# A nanobody interface with a Morganella DUF2511 protein

The target is a DUF2511 domain-containing protein from Morganella. Its site centres on strands that expose both hydrophobic and polar side chains, bordered by loops and helices.

Target sequence, possibly one domain of the protein: MKALALIPLLLVGAAQAAPLKTISKFEFGESWPFTREEVMINCREGHALWVINPSTLMSYPLNDVAAEQAKAQKMKVTDLSVILLKRPDDAEKYRDIAPVIEAAEALCGEK

Starting nanobody: QLQLVESGGGLVQAGGSLRLSCTASGFTFLMGWFRQGPGKEREFVASIFTRGGSTYYADSVKGRFTISRDNAKNTLYLQMNSLKSEDTAVYYCAANPGFLESTENGDVYWGKGTRVTVSS

This is the structural model for those sequences.
């Protein structure tokens, strides 16, 4: 049966699933770039980095790899800027996401 | 298209409990409950990831509501305890079917809602 050791293909996908990690304004302090106080991040195959807002259920690509994978799969993708804070002293610019990218990259080797 | 069917709404007295259910017609990556009270905008209540079972709650319901999921039945639950009049709303099931499996979109799908009325 496919659910048993003979056909563990269903479990192979689950075992290869990238870890999800919650990150927060508390952890990041002044470097926190999002309009929400918590989001989740992951790293998928090929170092595709994603942010998930569990309060809207929406997902956003963090890097070009994720955006290109979504485009190749014909997924509708909403721009990350819709959940970004403006800089305190410059409402024309969004806060820097480099700290979030770094945190998501750290997930790319986890098992 | 992914379809979501809610059930379990009704009239309940304050302090009482109610359990909502939502059955999904296909695989989901992330599911949640939202609600819209009279004269208010729709607001987030709770969400749960299918794999790992991580949960997230709005502050207004923490400690009173419990979101859970039966993965074998593709069914989402919301256990609502210690209900208050402020919890009166239409409750909507919502789902993100996942980005790894979809060639159409990664958008959020919505049920038609189930009405919960909490009386004093």
């Amino acid at each position: 049966m496919k659910a048993l050791a003979l056909i563990p293909l269903l479990l192979v996908g689950a075992a290869q699933a990238a870890p999800l990690k919650t990150i927060s304004k508390f952890e990041f302090g002044e470097s926190w770039p999002f309009t929400r106080e918590e989001v989740m991040i992951n790293c998928r195959e090929g170092h595709a980095l994603w942010v998930i807002n569990p309060s809207t259920l929406m997902s956003y690509p963090l890097n070009d790899v994720a955006a290109e994978q979504a485009k190749a799969q014909k997924m509708k993708v909403t721009d990350l800027s819709v959940i970004l804070l403006k800089r305190p002293d410059d409402a024309e610019k969004y806060r820097d996401i480099a700290p979030v990218i770094e945190a998501a990259e750290a997930l790319c080797g986890e098992k | 298209q992914l379809q979501l069917v809610e059930s379990g709404g009704g009239l309940v007295q304050a302090g009482g409990s109610l359990r909502l259910s939502c059955t999904a017609s296909g695989f989901t990556f992330l599911m949640g409950w939202f609600r819209q009270g009279p004269g208010k905008e729709r607001e987030f209540v709770a969400s749960i990831f299918t794999r790992g079972g991580s949960t997230y709650y709005a502050d207004s319901v923490k400690g009173r509501f419990t979101i859970s999921r039966d993965n074998a039945k593709n069914t989402l639950y919301l256990q609502m305890n210690s209900l208050k009049s402020e919890d009166t709303a239409v409750y909507y099931c919502a789902a993100n079917p996942g980005f790894l499996e979809s060639t159409e979109n990664g958008d959020v799908y919505w049920g038609k809602g189930t009405r919960v009325t909490v009386s004093s």

Every structure here, and every gain, loss or lack of change, is computed rather than measured. Numbering is sequential along each chain, with no antibody scheme, and residues belong to the binder unless labelled as the target's. Each round makes substitutions in the reference, the best design so far.

## Around target L57 and M75

Round 1 tries L30A+S102A+D107Y. L30 rests on target L57, S102 grazes target Q73 and M75, and D107 forms a salt bridge with target K76. Predicted binding is about the same, and the reference stays. A30 nearly loses target L57, while A102 meets target M75 and Y107 lies against target W50, S59 and M75. The added packing may offset the lost salt bridge.

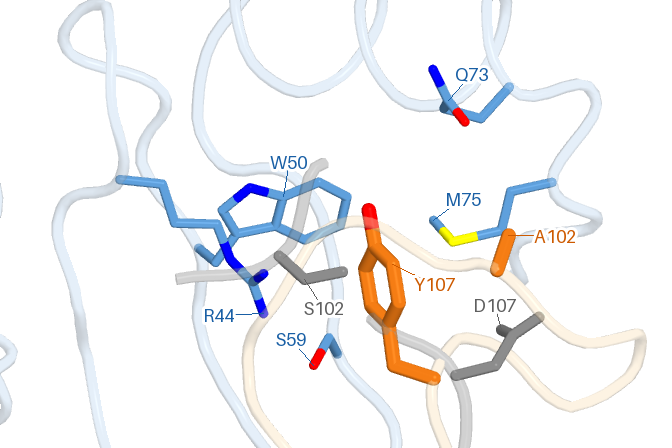
D107Y and S102A near target W50, S59 and M75, with the old binder laid onto the new pose, old side chains gray, new ones orange and target residues blue. Here and below, any dashes link polar atoms that lie close in one sampled model; a bond that most other predictions lack is treated as absent in the text.

Round 2 makes G106I, at a glycine in faint contact with target M75 and K76. Predicted binding is weaker, and the variant cannot be placed reliably. The loop may need glycine's small size or backbone freedom, both of which a branched side chain removes.

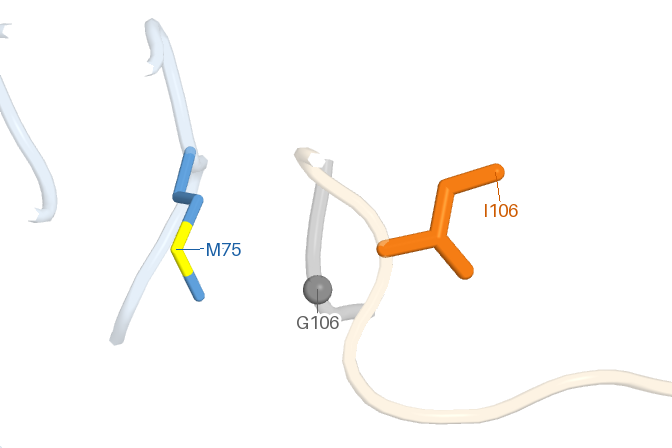
G106I beside target M75.

## The central strands and their edges

In round 3, L30I+F49N changes a leucine lying on target L57 and a ring covering target L20, M40 and I52. The pair is predicted to stabilize the complex and enters the reference. I30 reaches target M40, P54 and L57, while N49 keeps only target M40. Nearby, S54 gains a hydrogen bond to target T22 and Y56 meets target M40, though F34 leaves target S55. Removing the bulky ring may let its neighbours settle closer, but neither substitution is tested alone.

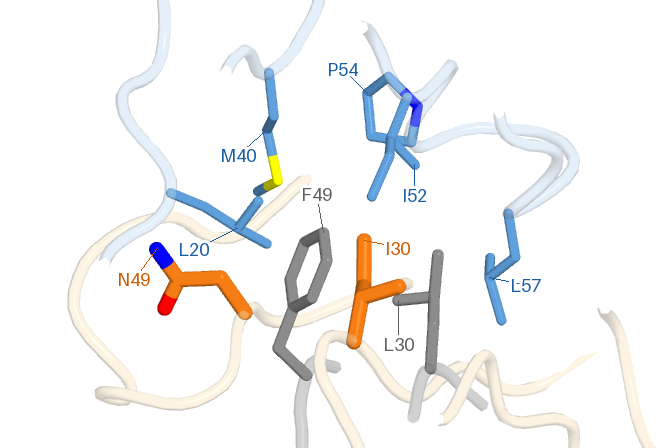
L30I and F49N with target L20, M40, I52, P54 and L57.

Round 4 combines S47M+G98Y+S102Y. S47 hydrogen-bonds to the backbone of target P54, G98 skims target R44, and S102 skims target Q73 and M75. Predicted binding is much weaker, with no dependable pose. Methionine cannot replace serine's hydroxyl bond, and two new rings may crowd the binder's long loop.

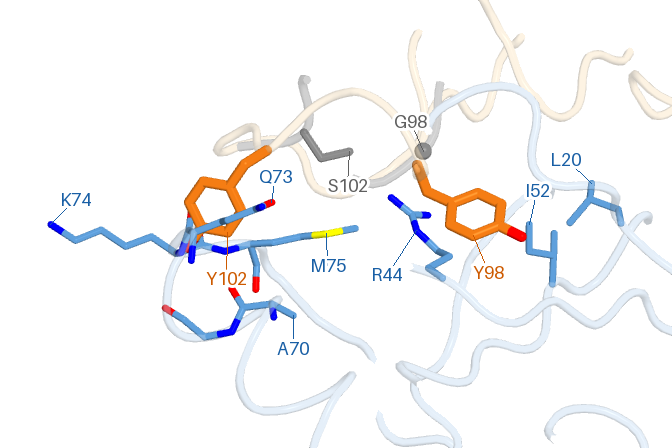
G98Y and S102Y laid onto the earlier pose, near target R44, Q73 and M75.

Round 5 tests G32S+Y56V+L100I. Y56 hydrogen-bonds to target T22 and lies across target E38, M40 and P54, whereas G32 and L100 only brush target L57 and R44, respectively. The set is predicted to destabilize the complex greatly, and no convincing arrangement emerges. Losing the tyrosine is a plausible cause, since valine has neither its reach nor its hydroxyl.

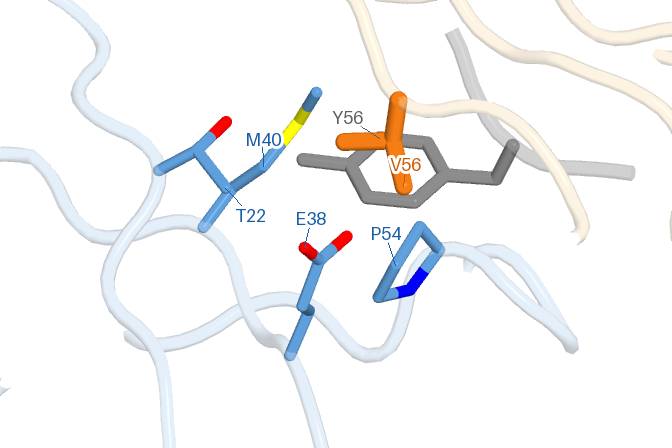
Y56V with target T22, E38, M40 and P54.

Round 6 introduces I30W+F99N. I30 sits against target M40, P54 and L57, and F99 has marginal contact with target R44. Predicted binding is far weaker, and the binder's placement is uncertain. Tryptophan may be too large for this central position, although the loss of the ring at 99 could contribute.

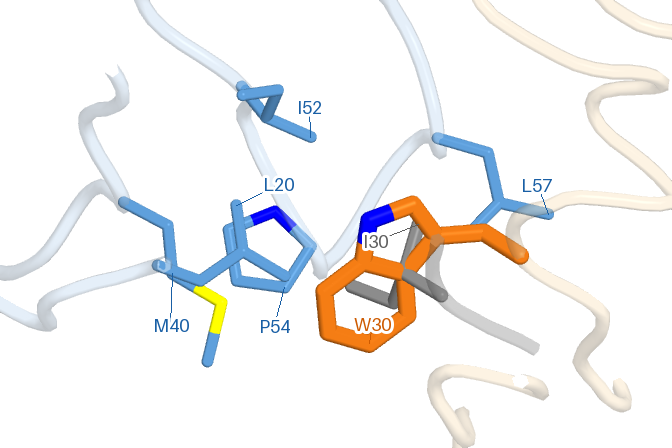
I30W among target L20, M40, I52, P54 and L57.

## The target segment from A17 to T22

Round 7 makes F29K+E104N, where F29 contacts target L20 and E104 just reaches target K76. The result is weaker predicted binding. K29 keeps target L20 and bonds to the backbone of target A18, and R51 and F99 gain packing. However, hydrogen bonds from S54 to target T22 and from D107 to target S59 disappear, and these losses may outweigh the gains.

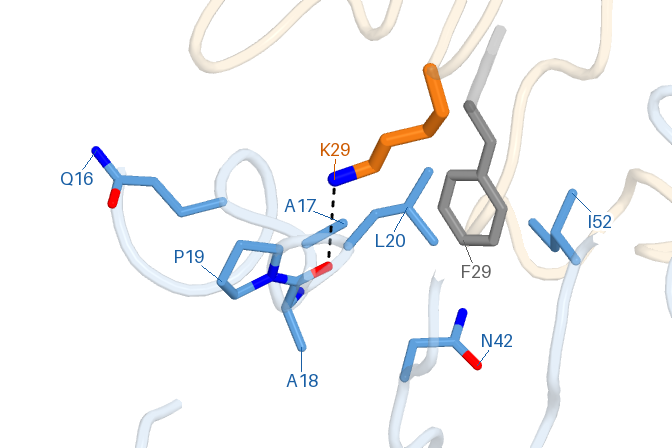
F29K near target A18, P19 and L20.

Round 8 brings G52D to a position with no lasting target contact. Predicted binding is stronger, and D52 is carried forward. The aspartate hydrogen-bonds to both the backbone and the side chain of target T22. N49 now packs against target L20 and bonds to its backbone, and F34 regains target S55. A carboxylate can accept bonds from both an amide and a hydroxyl, so it probably anchors this loop to the target strand. As a lone substitution, G52D can take the credit.

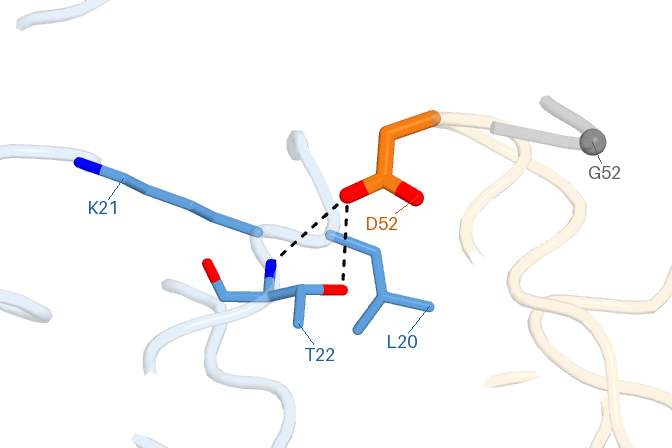
G52D beside target L20, K21 and T22, with the old binder laid onto the new pose.

In round 9, F29M+F99L replaces two rings, the first on target L20 and the second on target R44 and W50. Predicted binding is essentially unchanged, so neither is kept. M29 touches target L20 and N42, and L99 moves to target Q16. Other hydrophobic side chains can apparently stand in for these aromatics.

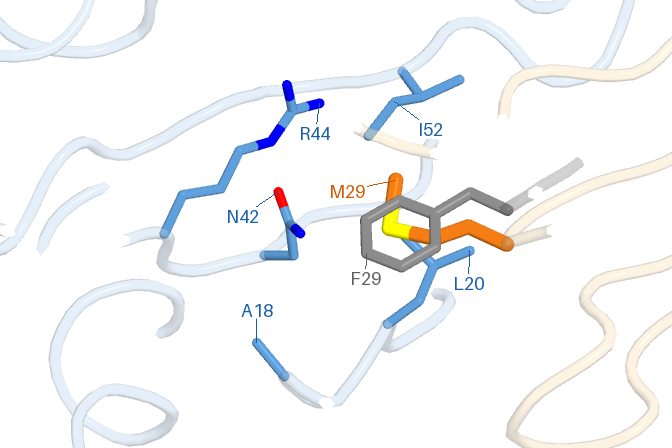
F29M near target A18, L20 and N42.

Round 10 tries N49F+R51S. N49 contacts target L20 and M40 and hydrogen-bonds to target T22 and the backbone of target L20; R51 also leans on target L20. The pair is predicted to destabilize the complex strongly. F49 retains the packing without the bonds, S51 hardly reaches the target, and the binder shifts, with I30 losing target M40. The residue present at the start seems poorly suited to the polar network now around position 49, though R51S may share the blame.

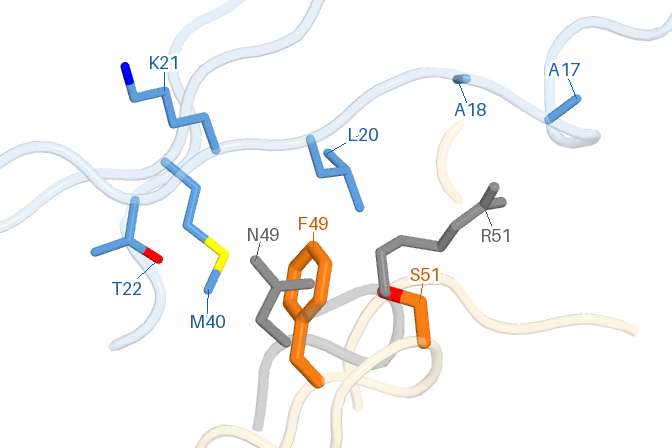
N49F and R51S with target A17, L20, T22 and M40.

## The surface spanning target T22, E38 and M40

Round 11 applies S47F+Y56D. S47 bonds to the backbone of target P54, while Y56 bonds to target T22 and also covers target E38, M40 and P54. Predicted binding becomes much weaker. F47 finds packing on target M40 and P54, but D56 puts a negative charge beside target E38. R51 loses target L20, and D52 loses a bond to target T22. Charge repulsion and broken hydrogen bonds probably cost more than the new ring supplies.

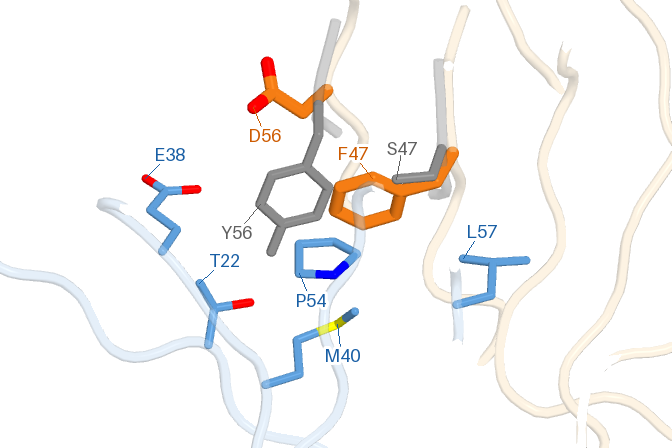
Y56D and S47F with target T22, E38, M40 and P54.

Round 12 tests I30P+N49Q+D52S. I30 contacts target M40, P54 and L57, while N49 and D52 between them hydrogen-bond to target L20 and T22. A large destabilization of the complex is predicted. P30 touches target L20 and M40, Q49 retains only target M40, and S52 has no stable partner. F29 and R51 also release target L20. Polarity alone seems insufficient: glutamine may be too long and serine too short, while proline may distort its own loop.

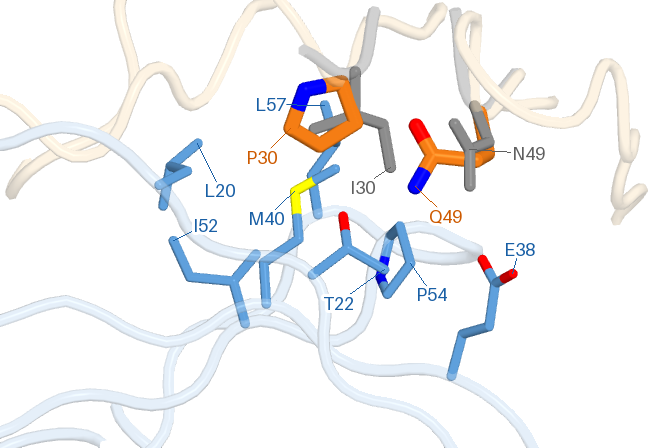
N49Q and I30P near target L20, T22 and M40, with the old binder laid onto the new pose.

Round 13 combines I30A+S54F+S102A. I30 lies on target M40, P54 and L57, S54 bonds to target T22, and S102 rests on target M75. Predicted binding is stronger, and all three join the reference. A30 keeps target M40, F54 packs against target T22, and A102 lightly touches target Q73, K74 and M75 as L100 gains target M75. Threonine offers a methyl group as well as a hydroxyl, so a ring may suit it while other residues supply the hydrogen bonds. The individual contributions remain unresolved.

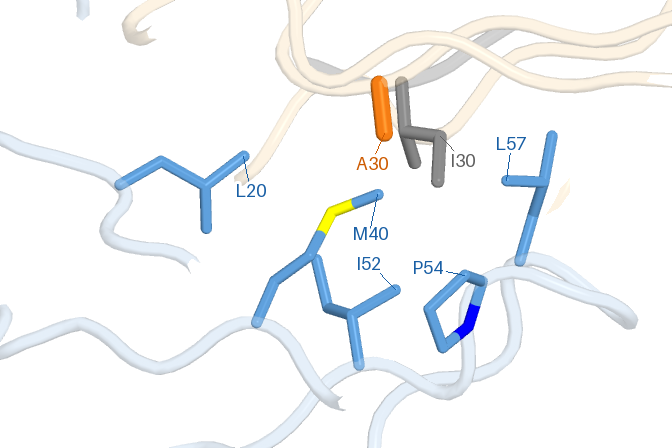
I30A with target M40, P54 and L57.

## The two flanks of the site

Round 14 makes G32Y+Y56L+D107T. G32 grazes target L57, Y56 spans target T22, E38, M40 and P54, and D107 touches target M75 while bonding to the backbone and side chain of target S59. Predicted binding is far weaker, and no trustworthy pose is found. Hydrogen bonds on both flanks are probably lost, and a tyrosine at 32 may not fit.

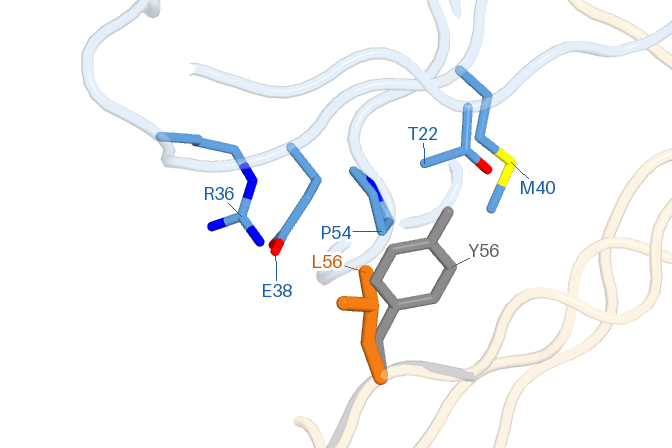
Y56L laid onto the earlier pose, near target T22, E38, M40 and P54.

Round 15 introduces N49W+R51S+D107N. N49 bonds to target L20 and T22, R51 to the backbone of target A17 and A18, and D107 to target S59. Together the substitutions are predicted to destabilize the complex severely. W49 contacts target L20, M40 and I52 without hydrogen bonds, S51 merely brushes target L20, and N107 keeps the backbone bond to target S59. The binder moves, with F29 losing target L20 and N42 and A30 losing target M40. As in round 10, a ring at 49 with serine at 51 appears to disturb the alignment.

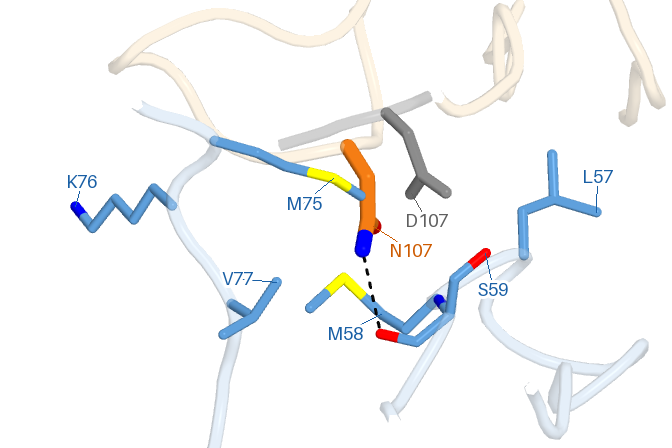
D107N near target M58, S59, M75 and K76.

Round 16 tries A30I+R51H. A30 touches target M40, and R51 lies along target A17 and L20 while bonding to the backbone of target A17 and A18. Predicted binding turns out weaker. I30 recovers target P54 and L57, but H51 sits on target P19 and L20 without those bonds. Since isoleucine serves in earlier references, losing arginine's long reach is the likelier cause.

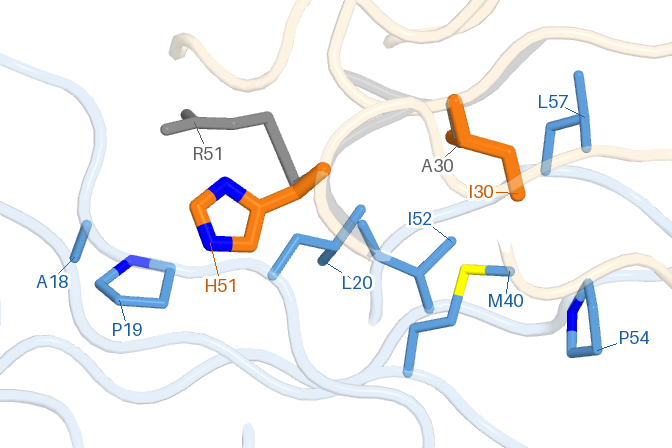
R51H and A30I with target A18, P19, L20, M40 and L57.

Round 17 makes T103G, at a threonine with no consistent target partner. Predicted binding stays about level, and the reference is retained. G103 only skims target Q73, K74 and M75, suggesting that this position contributes little.

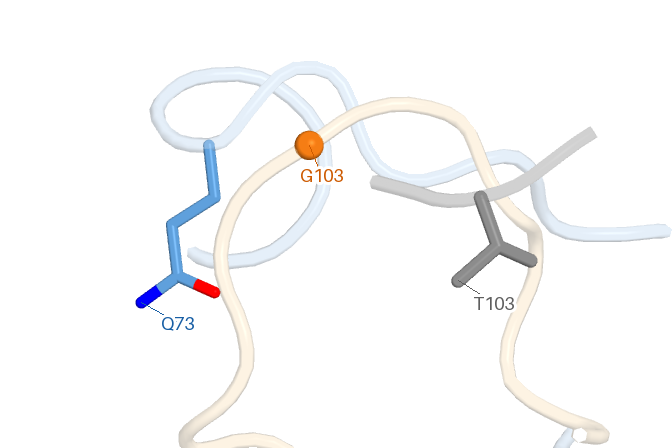
T103G near target Q73, with the old binder laid onto the new pose.

## The interface as a whole

The best design is the reference from round 13, which carries L30A+F49N+G52D+S54F+S102A relative to the start. Its predicted binding is much stronger than the starting nanobody's, and its interface is modelled with confidence.

Final nanobody: QLQLVESGGGLVQAGGSLRLSCTASGFTFAMGWFRQGPGKEREFVASINTRDGFTYYADSVKGRFTISRDNAKNTLYLQMNSLKSEDTAVYYCAANPGFLEATENGDVYWGKGTRVTVSS

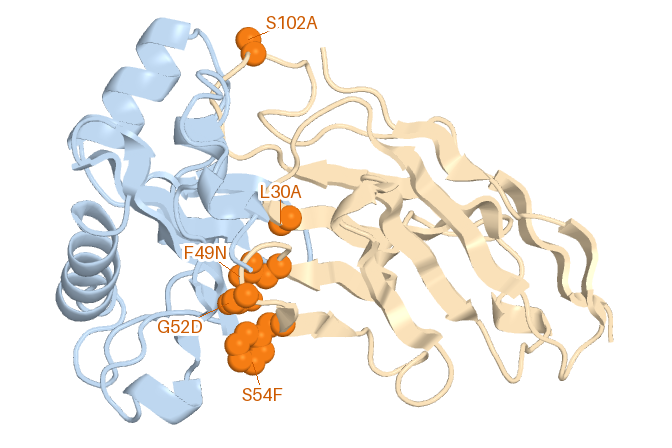
The final complex, with the target pale blue, the binder pale orange and side chains that differ from the start as orange spheres.

The predictions favor a binder that hydrogen-bonds along the target segment from A17 to T22, often to its backbone. This calls for a short amide at 49, a long donor such as arginine at 51 and a carboxylate at 52, although only the aspartate's benefit is isolated. Tyrosine at 56 links target T22 to the patch around target M40 and P54. Every variant replacing it has much weaker predicted binding, always with other substitutions present.

Around this network, the models favor a hydrophobic residue at 29 and a small or medium aliphatic one at 30, and they accommodate phenylalanine at 54 and alanine at 102. F34, F44 and S47 hold the target loop around S55, while N96 and D107 supply hydrogen bonds to target S59, and L100 and V108 add hydrophobic packing.

The predictions argue against an acid at 56 beside target E38, a ring at 49 and isoleucine in place of G106. With less certainty, because the substitutions come in groups, they also disfavor large side chains at 30, 32, 47, 98 and 102.